User: The target is dephospho-CoA kinase from Kandleria, possibly just one domain of it: MTKVIGLTGGIATGKSTVSSYLKKKGYFIIDADMIAHDALMKGKKPYELVCAHFPTVVEEGEINRRALGKIVFHDQKEKDILESYVLPYVREEIEKEIEKHEEVILDVPLLFEKQYDILCDFIIVVSCSYEIQLKRLMERNQFSKEEAHARIMSQMSLAEKEKRADYIIHNDGNLEELYKQVDDVIREVKHAF

The starting design is this minibinder: QMTEEEIEREERREEIRSDYRQAFLEFLYNFGSGANSPKSKELARWFEKLADLYEEVEAEEAQ

Here is the predicted structure of the unmutated complex.
């Protein structure tokens, strides 16, 4: 049975920094965001389905994601179709990757919201203060304070995610402090198996 | 040279890529809203902002 360690976080909490660090330490990361993003690349089954159904979004053999977004953000039927192409592929790829390994880090944004937690033996939540989330969105992503607030509130609260987590990493300080917490948490997780 | 500042800049770029990919995935997961809902309209706006920044990061790295 594969040991599955879930990794999730909230908007602008720095989950990707933790994931990158674990990858450098030699852990195998199943990155759900990347799988979904790459599903629309040439050679993947969803790519072929999208090109057949949405030919106007294809430019020089590549899917223009903005053009695709303009269709599906405003048309429920087209949104449902795109979901039917992409979401089953993402789930199947995750399950196949899990079977290939003895231990994986399953990195899923919205891990709780989309019930990927049922695949996990332990769950790590990357958290930080609301003030840090705001600062990151405003400085990094060029959001107004009001937009950053709305973005943060668009998901399950960090407090709720923390309640469901087995372990919490607090990304409120510098990188050295973050990496030390990651090392400590992973050690605890591996001993808990 | 990978100074502390260069490491932080690379982490910032990776966070920008992550934000963009996550916004698209959130849309696909249909967060209790259909097309043209208030939430879907917010996601569309955020997606455009995040896509602009993602494209800047990708263009910068290609140089």
């Amino acid at each position: 049975m594969t040991k599955v360690i879930g990794l999730t976080g909230g908007i602008a909490t720095g989950k990707s920094t933790v994931s990158s660090y674990l990858k450098k330490k030699g852990y195998f990361i199943i990155d759900a965001d990347m799988i979904a993003h790459d599903a629309l690349m040439k050679g993947k089954k969803p790519y072929e389905l999208v090109c057949a159904h949405f030919p106007t979004v294809v430019e020089e053999g590549e899917i223009n994601r903005r053009a695709l977004g303009k269709i599906v953000f405003h048309d429920q039927k087209e949104k449902d179709i795109l979901e039917s192409y992409v979401l089953p592929y993402v789930r199947e790829e995750i399950e196949k990757e899990i079977e290939k390994h003895e231990e994986v880090i399953l990195d899923v944004p919205l891990l709780f919201e989309k019930q990927y937690d049922i695949l996990c033996d332990f769950i790590i939540v990357v958290s930080c203060s609301y003030e840090i989330q705001l600062k990151r969105l405003m400085e990094r992503n060029q959001f107004s304070k009001e937009e950053a607030h709305a973005r943060i509130m668009s998901q399950m609260s960090l407090a709720e995610k923390e309640k469901r987590a087995d372990y919490i990493i607090h990304n409120d300080g510098n990188l050295e402090e973050l990496y030390k917490q990651v090392d400590d948490v992973i050690r605890e997780v591996k001993h808990a198996f | 040279q990978m100074t502390e500042e260069e490491i932080e800049r690379e982490e910032r770029r990776e966070e920008i890529r992550s934000d963009y990919r996550q916004a698209f995935l959130e849309f696909l997961y249909n967060f209790g809203s259909g097309a043209n809902s208030p939430k879907s309209k917010e996601l569309a706006r955020w997606f455009e902002k995040l896509a602009d920044l993602y494209e800047e990061v990708e263009a910068e790295e290609a140089q």

How does it sit?

Advisor: All structures and outcomes here are computed by structure prediction, and none has been measured. The binder has two helices joined by a loop. The first runs from target Ser16 and Arg140 to a hydrophobic patch around target Phe73, Leu82 and Leu87. The loop passes target His74 and Gln76, and the second helix reaches target Phe143, Arg151 and Arg66.

User: Each mutant is compared with the parent sequence, meaning the best design so far, and every substitution is in the binder. Ala23, in the first helix, only grazes target Arg151. What does Ala23 to Val do to the strength of the complex?

Advisor: It is predicted to strengthen it. Valine also just grazes target Arg151, but binder Phe24 and Leu43 gain contact with target Phe73, so the larger side chain may help indirectly by shifting how the helices sit. This mutant becomes the parent sequence.

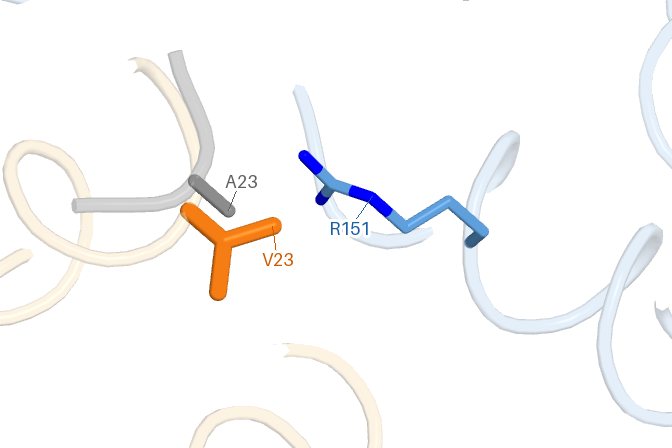
Ala23 to Val near target Arg151, with the old side chain gray, the new one orange and target residues blue. These views use one predicted model apiece and draw its polar contacts as dashes; a bond that most other predictions lack is treated as absent in the text.

User: In the first helix, Glu14 brushes target Ser16, Phe27 lies against target Val72, Phe73 and Lys79, and Leu28 against target Leu82, Val86 and Leu87. Loop residue Ser33 has no steady partner. True or false: Glu14 to Thr, Phe27 to Tyr, Leu28 to Asp and Ser33 to Trp together strengthen binding.

Advisor: False; predicted binding gets much weaker, and the mutant cannot be placed reliably. Burying aspartate's charge in a hydrophobic patch is a likely cost, though no substitution is isolated. The parent sequence stays.

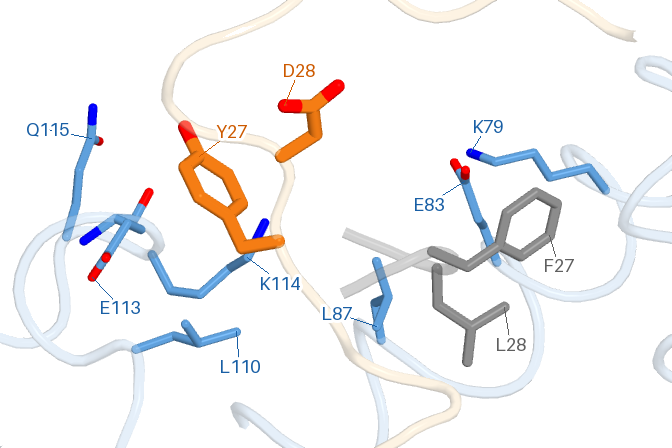
Phe27 to Tyr and Leu28 to Asp, overlaid on the earlier pose near target Lys79, Glu83 and Leu87.

User: In the second helix, Lys49 forms a salt bridge with target Glu147 and a hydrogen bond to the target's Gln142 backbone. Leu50 rests on target Asn141. How does Lys49 to Tyr with Leu50 to His fare?

Advisor: It fares far worse in the prediction and is dropped. Tyr49 hydrogen-bonds to target Glu147 and His50 to target Arg151, but these probably cannot replace lysine's charge pair and backbone bond.

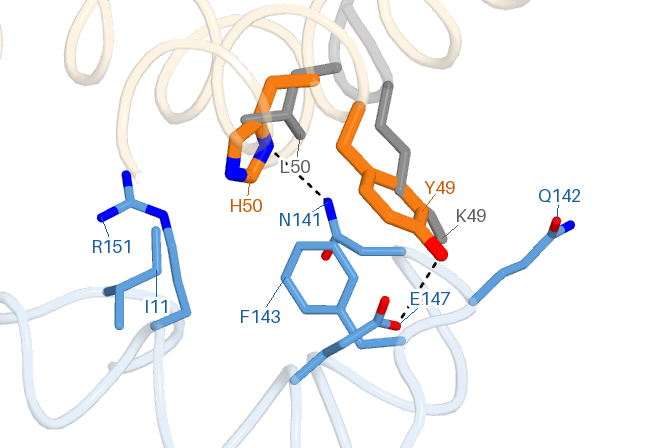
Lys49 to Tyr and Leu50 to His beside target Phe143, Glu147 and Arg151.

User: In the first helix, Glu15 pairs with target Arg140 and hydrogen-bonds to target Ser16, while Arg21 lies along target Met34 and His37. Do Glu15 to Asp and Arg21 to Gln give the target a stronger partner?

Advisor: No, a weaker one is predicted, so neither is kept. Asp15 retains the salt bridge and a hydrogen bond but loses target Gly14 and the Ser16 backbone. Gln21 no longer reaches target Met34. Both may simply be too short.

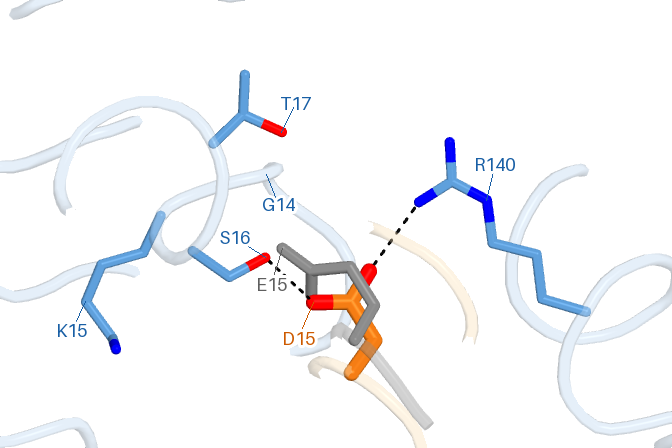
Glu15 to Asp among target Gly14, Ser16 and Arg140.

User: Arg12 leans on target Arg140, and Leu53 on target Asn141. Glu14 skims target Ser16, and Tyr20 skims target His37 and Arg65. What do Arg12 to Trp, Glu14 to Tyr, Tyr20 to Glu and Leu53 to Thr do to the complex?

Advisor: They are predicted to weaken it greatly, leaving no dependable binding arrangement. Two new aromatic rings might crowd the first helix against the target, but there are no new contacts to confirm that. The parent sequence stands.

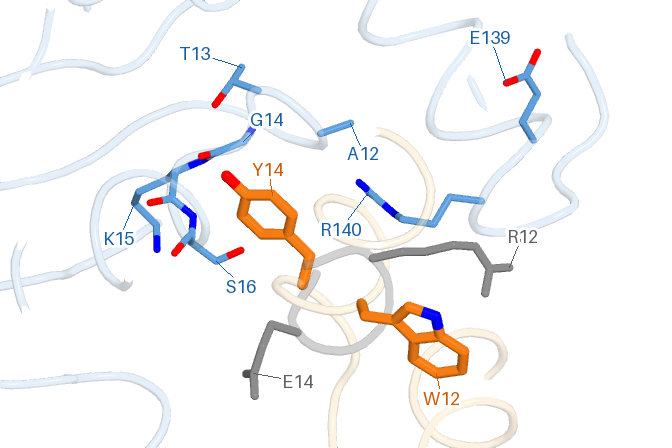
Glu14 to Tyr and Arg12 to Trp, overlaid on the earlier pose near target Ser16 and Arg140.

User: Leu28 sits against target Leu82, Val86 and Leu87, and Tyr29 against target Leu87 and Lys114. True or false: Leu28 to Tyr with Tyr29 to Asn strengthens binding.

Advisor: False; modelled binding gets far weaker, and the mutant is discarded. Tyr28 meets the same three residues, while Asn29 hydrogen-bonds to target Lys114 but leaves Leu87. Binder Phe24 loses target Leu68 and Val72, suggesting that the bulkier Tyr28 may displace the helix.

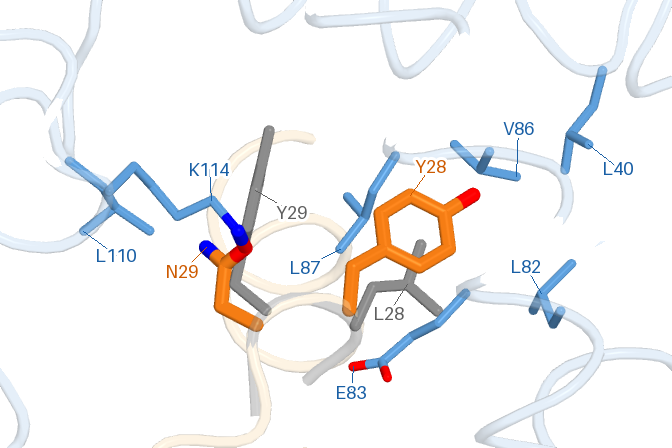
Leu28 to Tyr and Tyr29 to Asn near target Leu82, Val86, Leu87 and Lys114.

User: In the loop, Ser33 has no steady contact and Gly34 grazes target Gln76. In the second helix, Trp46 covers target Phe143, Ala150, Arg151 and Ser154, and Lys49 pairs with target Glu147. How does a mutant with Ser33 to Gly, Gly34 to Leu, Trp46 to Arg and Lys49 to Phe fare?

Advisor: It fares worse by prediction and is set aside. Leu34 rests on target Gln76, but Arg46 puts a positive charge beside target Arg151, and Phe49 cannot form the salt bridge. Repulsion and the lost pairing probably outweigh the added loop contact.

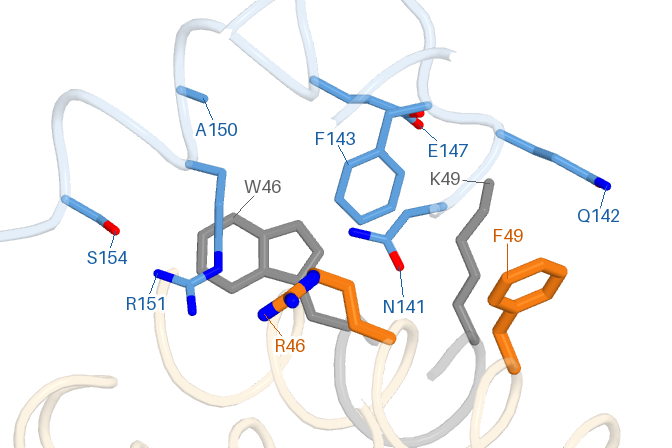
Trp46 to Arg and Lys49 to Phe near target Phe143, Glu147 and Arg151.

User: Ile16, in the first helix, touches target Arg140, and Ala44, in the second, touches target Phe73. Do Ile16 to Asp and Ala44 to Met make a stronger partner?

Advisor: No, the prediction is a much weaker one, with no trustworthy placement. Methionine may not fit where alanine does, or aspartate, a poor helix former, may unsettle the first helix. Neither carries forward.

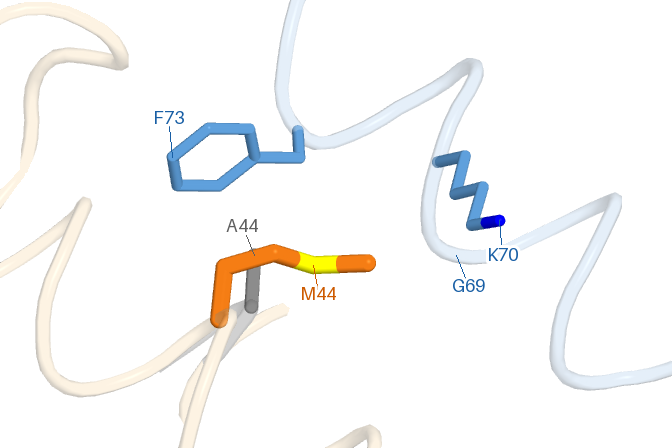
Ala44 to Met beside target Gly69, Lys70 and Phe73.

User: In the first helix, Glu11 contacts target Thr17, Leu175 and Tyr179. Glu26 touches target Leu110, pairs with target Arg151 and hydrogen-bonds to target Gln155. What do Glu11 to Asp and Glu26 to Thr do to the complex?

Advisor: They weaken it in the prediction, so the parent sequence remains. Asp11 only brushes target Thr17, and Thr26 only brushes target Leu110. Both seem to lack reach, and threonine has no charge to offer target Arg151.

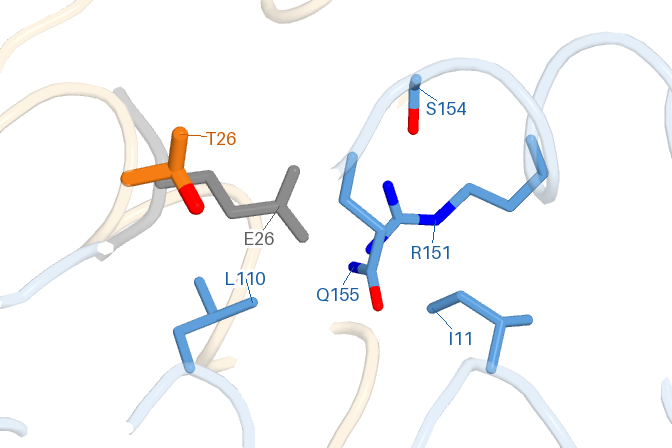
Glu26 to Thr near target Leu110, Arg151 and Gln155.

User: Glu14 grazes target Ser16, and Asp19 bonds with target Arg140 and Asn141. Phe24 nestles among target Leu68, Val72, Phe73 and Leu82, and Glu55 pairs with target Arg66. True or false: Glu14 to Ile, Asp19 to Met, Phe24 to Asn and Glu55 to Val strengthen binding.

Advisor: False; binding is expected to be far weaker, and no convincing complex emerges. Removing two salt bridges and a well-surrounded aromatic ring could each contribute. All four are dropped.

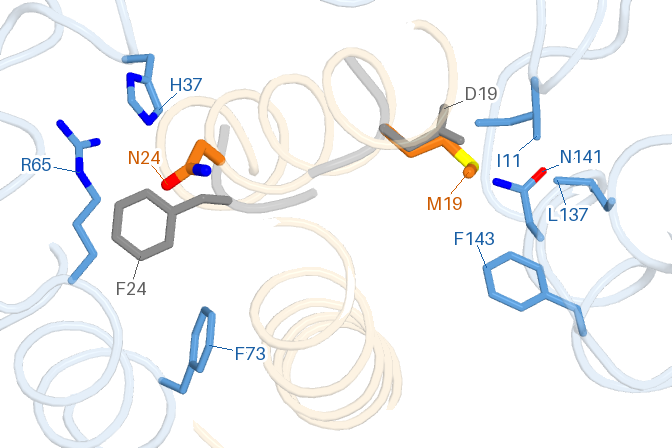
Asp19 to Met and Phe24 to Asn, with target Phe73, Asn141 and Phe143.

User: Asp19 pairs with target Arg140 and hydrogen-bonds to target Asn141, while Trp46 spans target Phe143, Ala150, Arg151 and Ser154. How does Asp19 to Ser with Trp46 to Tyr fare?

Advisor: It is predicted to fare worse and is not kept. Ser19 holds the hydrogen bond but not the salt bridge. Tyr46 bonds to the target's Glu147 backbone yet loses Ala150 and Ser154, so its smaller ring may cover too little.

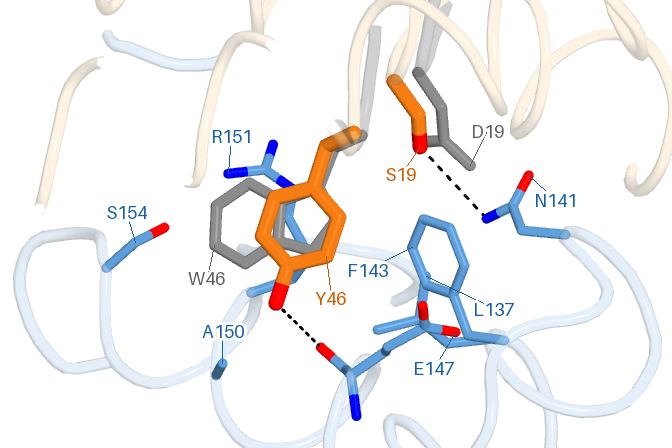
Trp46 to Tyr and Asp19 to Ser near target Asn141, Glu147 and Arg151.

User: With Trp46 on those same four target residues, does Trp46 to Leu alone give a stronger partner?

Advisor: No, a weaker one is computed, and tryptophan stays. Leucine touches target Phe143, Glu147 and Arg151 but, like arginine and tyrosine, misses Ala150 and Ser154. This lone substitution suggests that tryptophan's broad ring matters in itself.

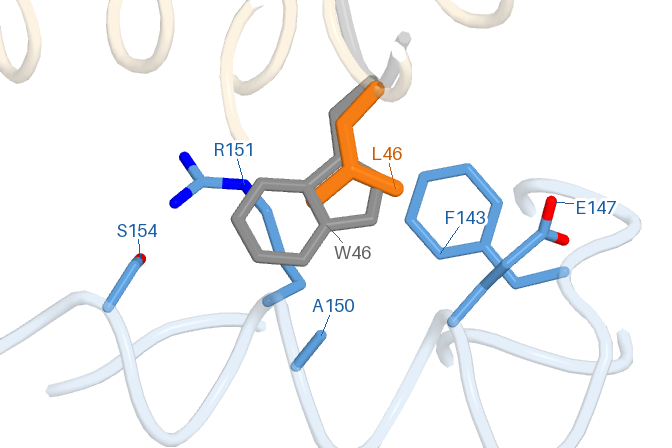
Trp46 to Leu among target Phe143, Ala150, Arg151 and Ser154.

User: Gln22, in the first helix, contacts target Pro109 and Leu110. Phe31, in the loop, contacts target Leu110, Glu113 and Lys114. What do Gln22 to Ser and Phe31 to Ser do to the complex?

Advisor: Nothing notable is predicted, so the parent sequence is unchanged. Ser22 hydrogen-bonds to target Asp33, and Ser31 just skims target Lys79. The new bond may offset the lost packing, or that packing may matter little.

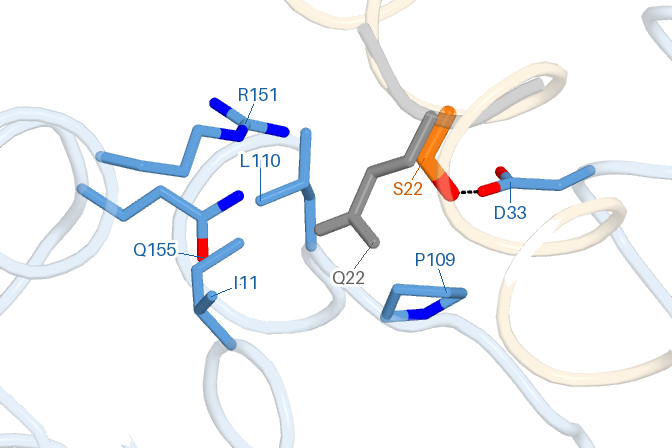
Gln22 to Ser near target Asp33, Pro109 and Leu110.

User: Glu11 contacts target Thr17, Leu175 and Tyr179, and Arg13 has no steady partner. Asp19 bonds with target Arg140 and Asn141, and Phe47, in the second helix, lies against target Arg65, Arg66 and Phe73. True or false: Glu11 to Ile, Arg13 to Asn, Asp19 to Glu and Phe47 to Trp strengthen binding.

Advisor: True, predicted binding improves, and all four enter the parent sequence. Ile11 rests on target Thr17 and Leu175, and Trp47 keeps phenylalanine's partners. Asn13 has no steady contact, and Glu19 loses both bonds. Better nonpolar packing at 11 or 47 is plausible, but the contacts do not clearly explain the gain.

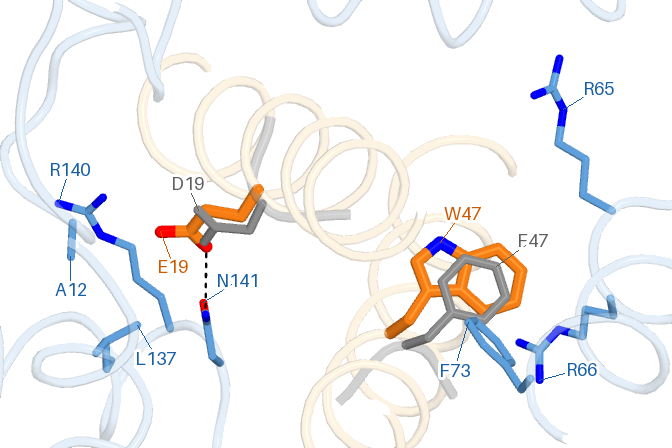
Phe47 to Trp and Asp19 to Glu, with target Arg65, Arg66, Phe73 and Asn141.

User: Glu14 brushes target Ser16 and Ser20, and Glu15 hydrogen-bonds to target Ser16 and Thr17. Phe31 touches target Lys114, and Glu48, in the second helix, pairs with target Arg66. How does a mutant with Glu14 to Gln, Glu15 to Gln, Phe31 to Trp and Glu48 to Arg fare?

Advisor: It fares worse in the prediction and is dropped. Gln15 touches target Ala12 but loses its hydrogen bonds, while Gln14 and Trp31 make only glancing contact. Arg48 cannot pair with target Arg66. The lost bonds at 15 and 48 are the likeliest costs.

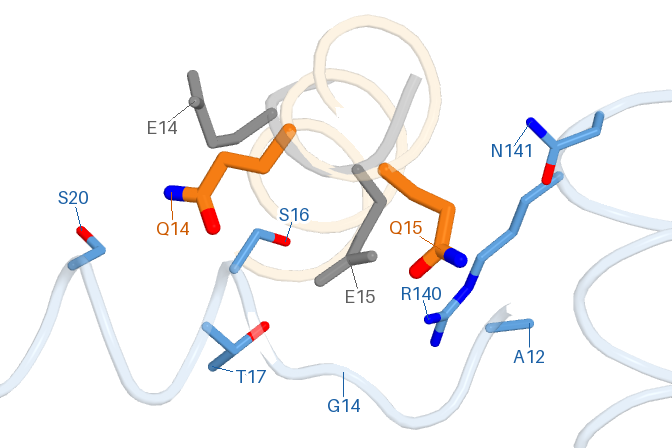
Glu15 to Gln and Glu14 to Gln near target Ala12, Ser16 and Thr17.

User: Tyr29, ending the first helix, lies against target Leu87 and Lys114. Ala35, in the loop, touches target His74, Asp75 and Gln76. Do Tyr29 to Glu and Ala35 to Val give a stronger partner?

Advisor: Yes, a stronger one is predicted, and both are kept. Glu29 adds a salt bridge to target Lys114 and, unlike the shorter asparagine, still reaches target Leu87. Val35 keeps alanine's contacts and adds target Phe73 and Lys79. Either or both could account for the gain.

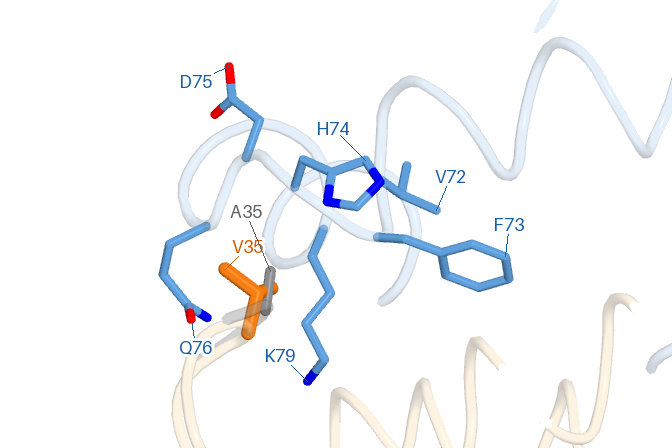
Ala35 to Val beside target Phe73, His74, Gln76 and Lys79.

User: Which design is best overall?

Advisor: That last mutant, whose sequence is: QMTEEEIEREIRNEEIRSEYRQVFLEFLENFGSGVNSPKSKELARWWEKLADLYEEVEAEEAQ

It carries Glu11 to Ile, Arg13 to Asn, Asp19 to Glu, Ala23 to Val, Tyr29 to Glu, Ala35 to Val and Phe47 to Trp. It is predicted to bind far better than the start, with a confidently modelled interface in which Glu19 pairs with target Arg151.

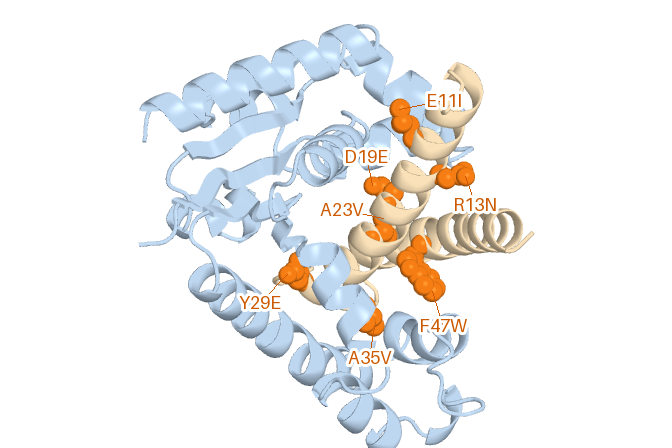
The whole final complex, with the target pale blue, the binder pale orange and side chains that differ from the start as orange spheres.

User: So what does this target want from a binder?

Advisor: The predictions favor hydrophobic side chains around target Phe73 and Leu82, supplied by binder Phe24, Phe27, Leu28, Val35 and Trp47, with a small Ala44 alongside. They also favor tryptophan at 46 and valine at 23, the only two preferences isolated by single substitutions.

Around these, they favor matched charges: binder Glu19 and Glu26 for target Arg151, Glu29 for target Lys114, Lys49 for target Glu147, and Glu48, Asp52 and Glu55 for target Arg66. Binder Glu15 supplies a hydrogen bond to target Ser16, while positions 22 and 31 appear more tolerant.

On the evidence of combined substitutions, the predictions argue against polar or charged residues at 24 and 28, shorter side chains at 15 and 26, aromatic rings at 49, and positive charges facing target Arg66 or Arg151.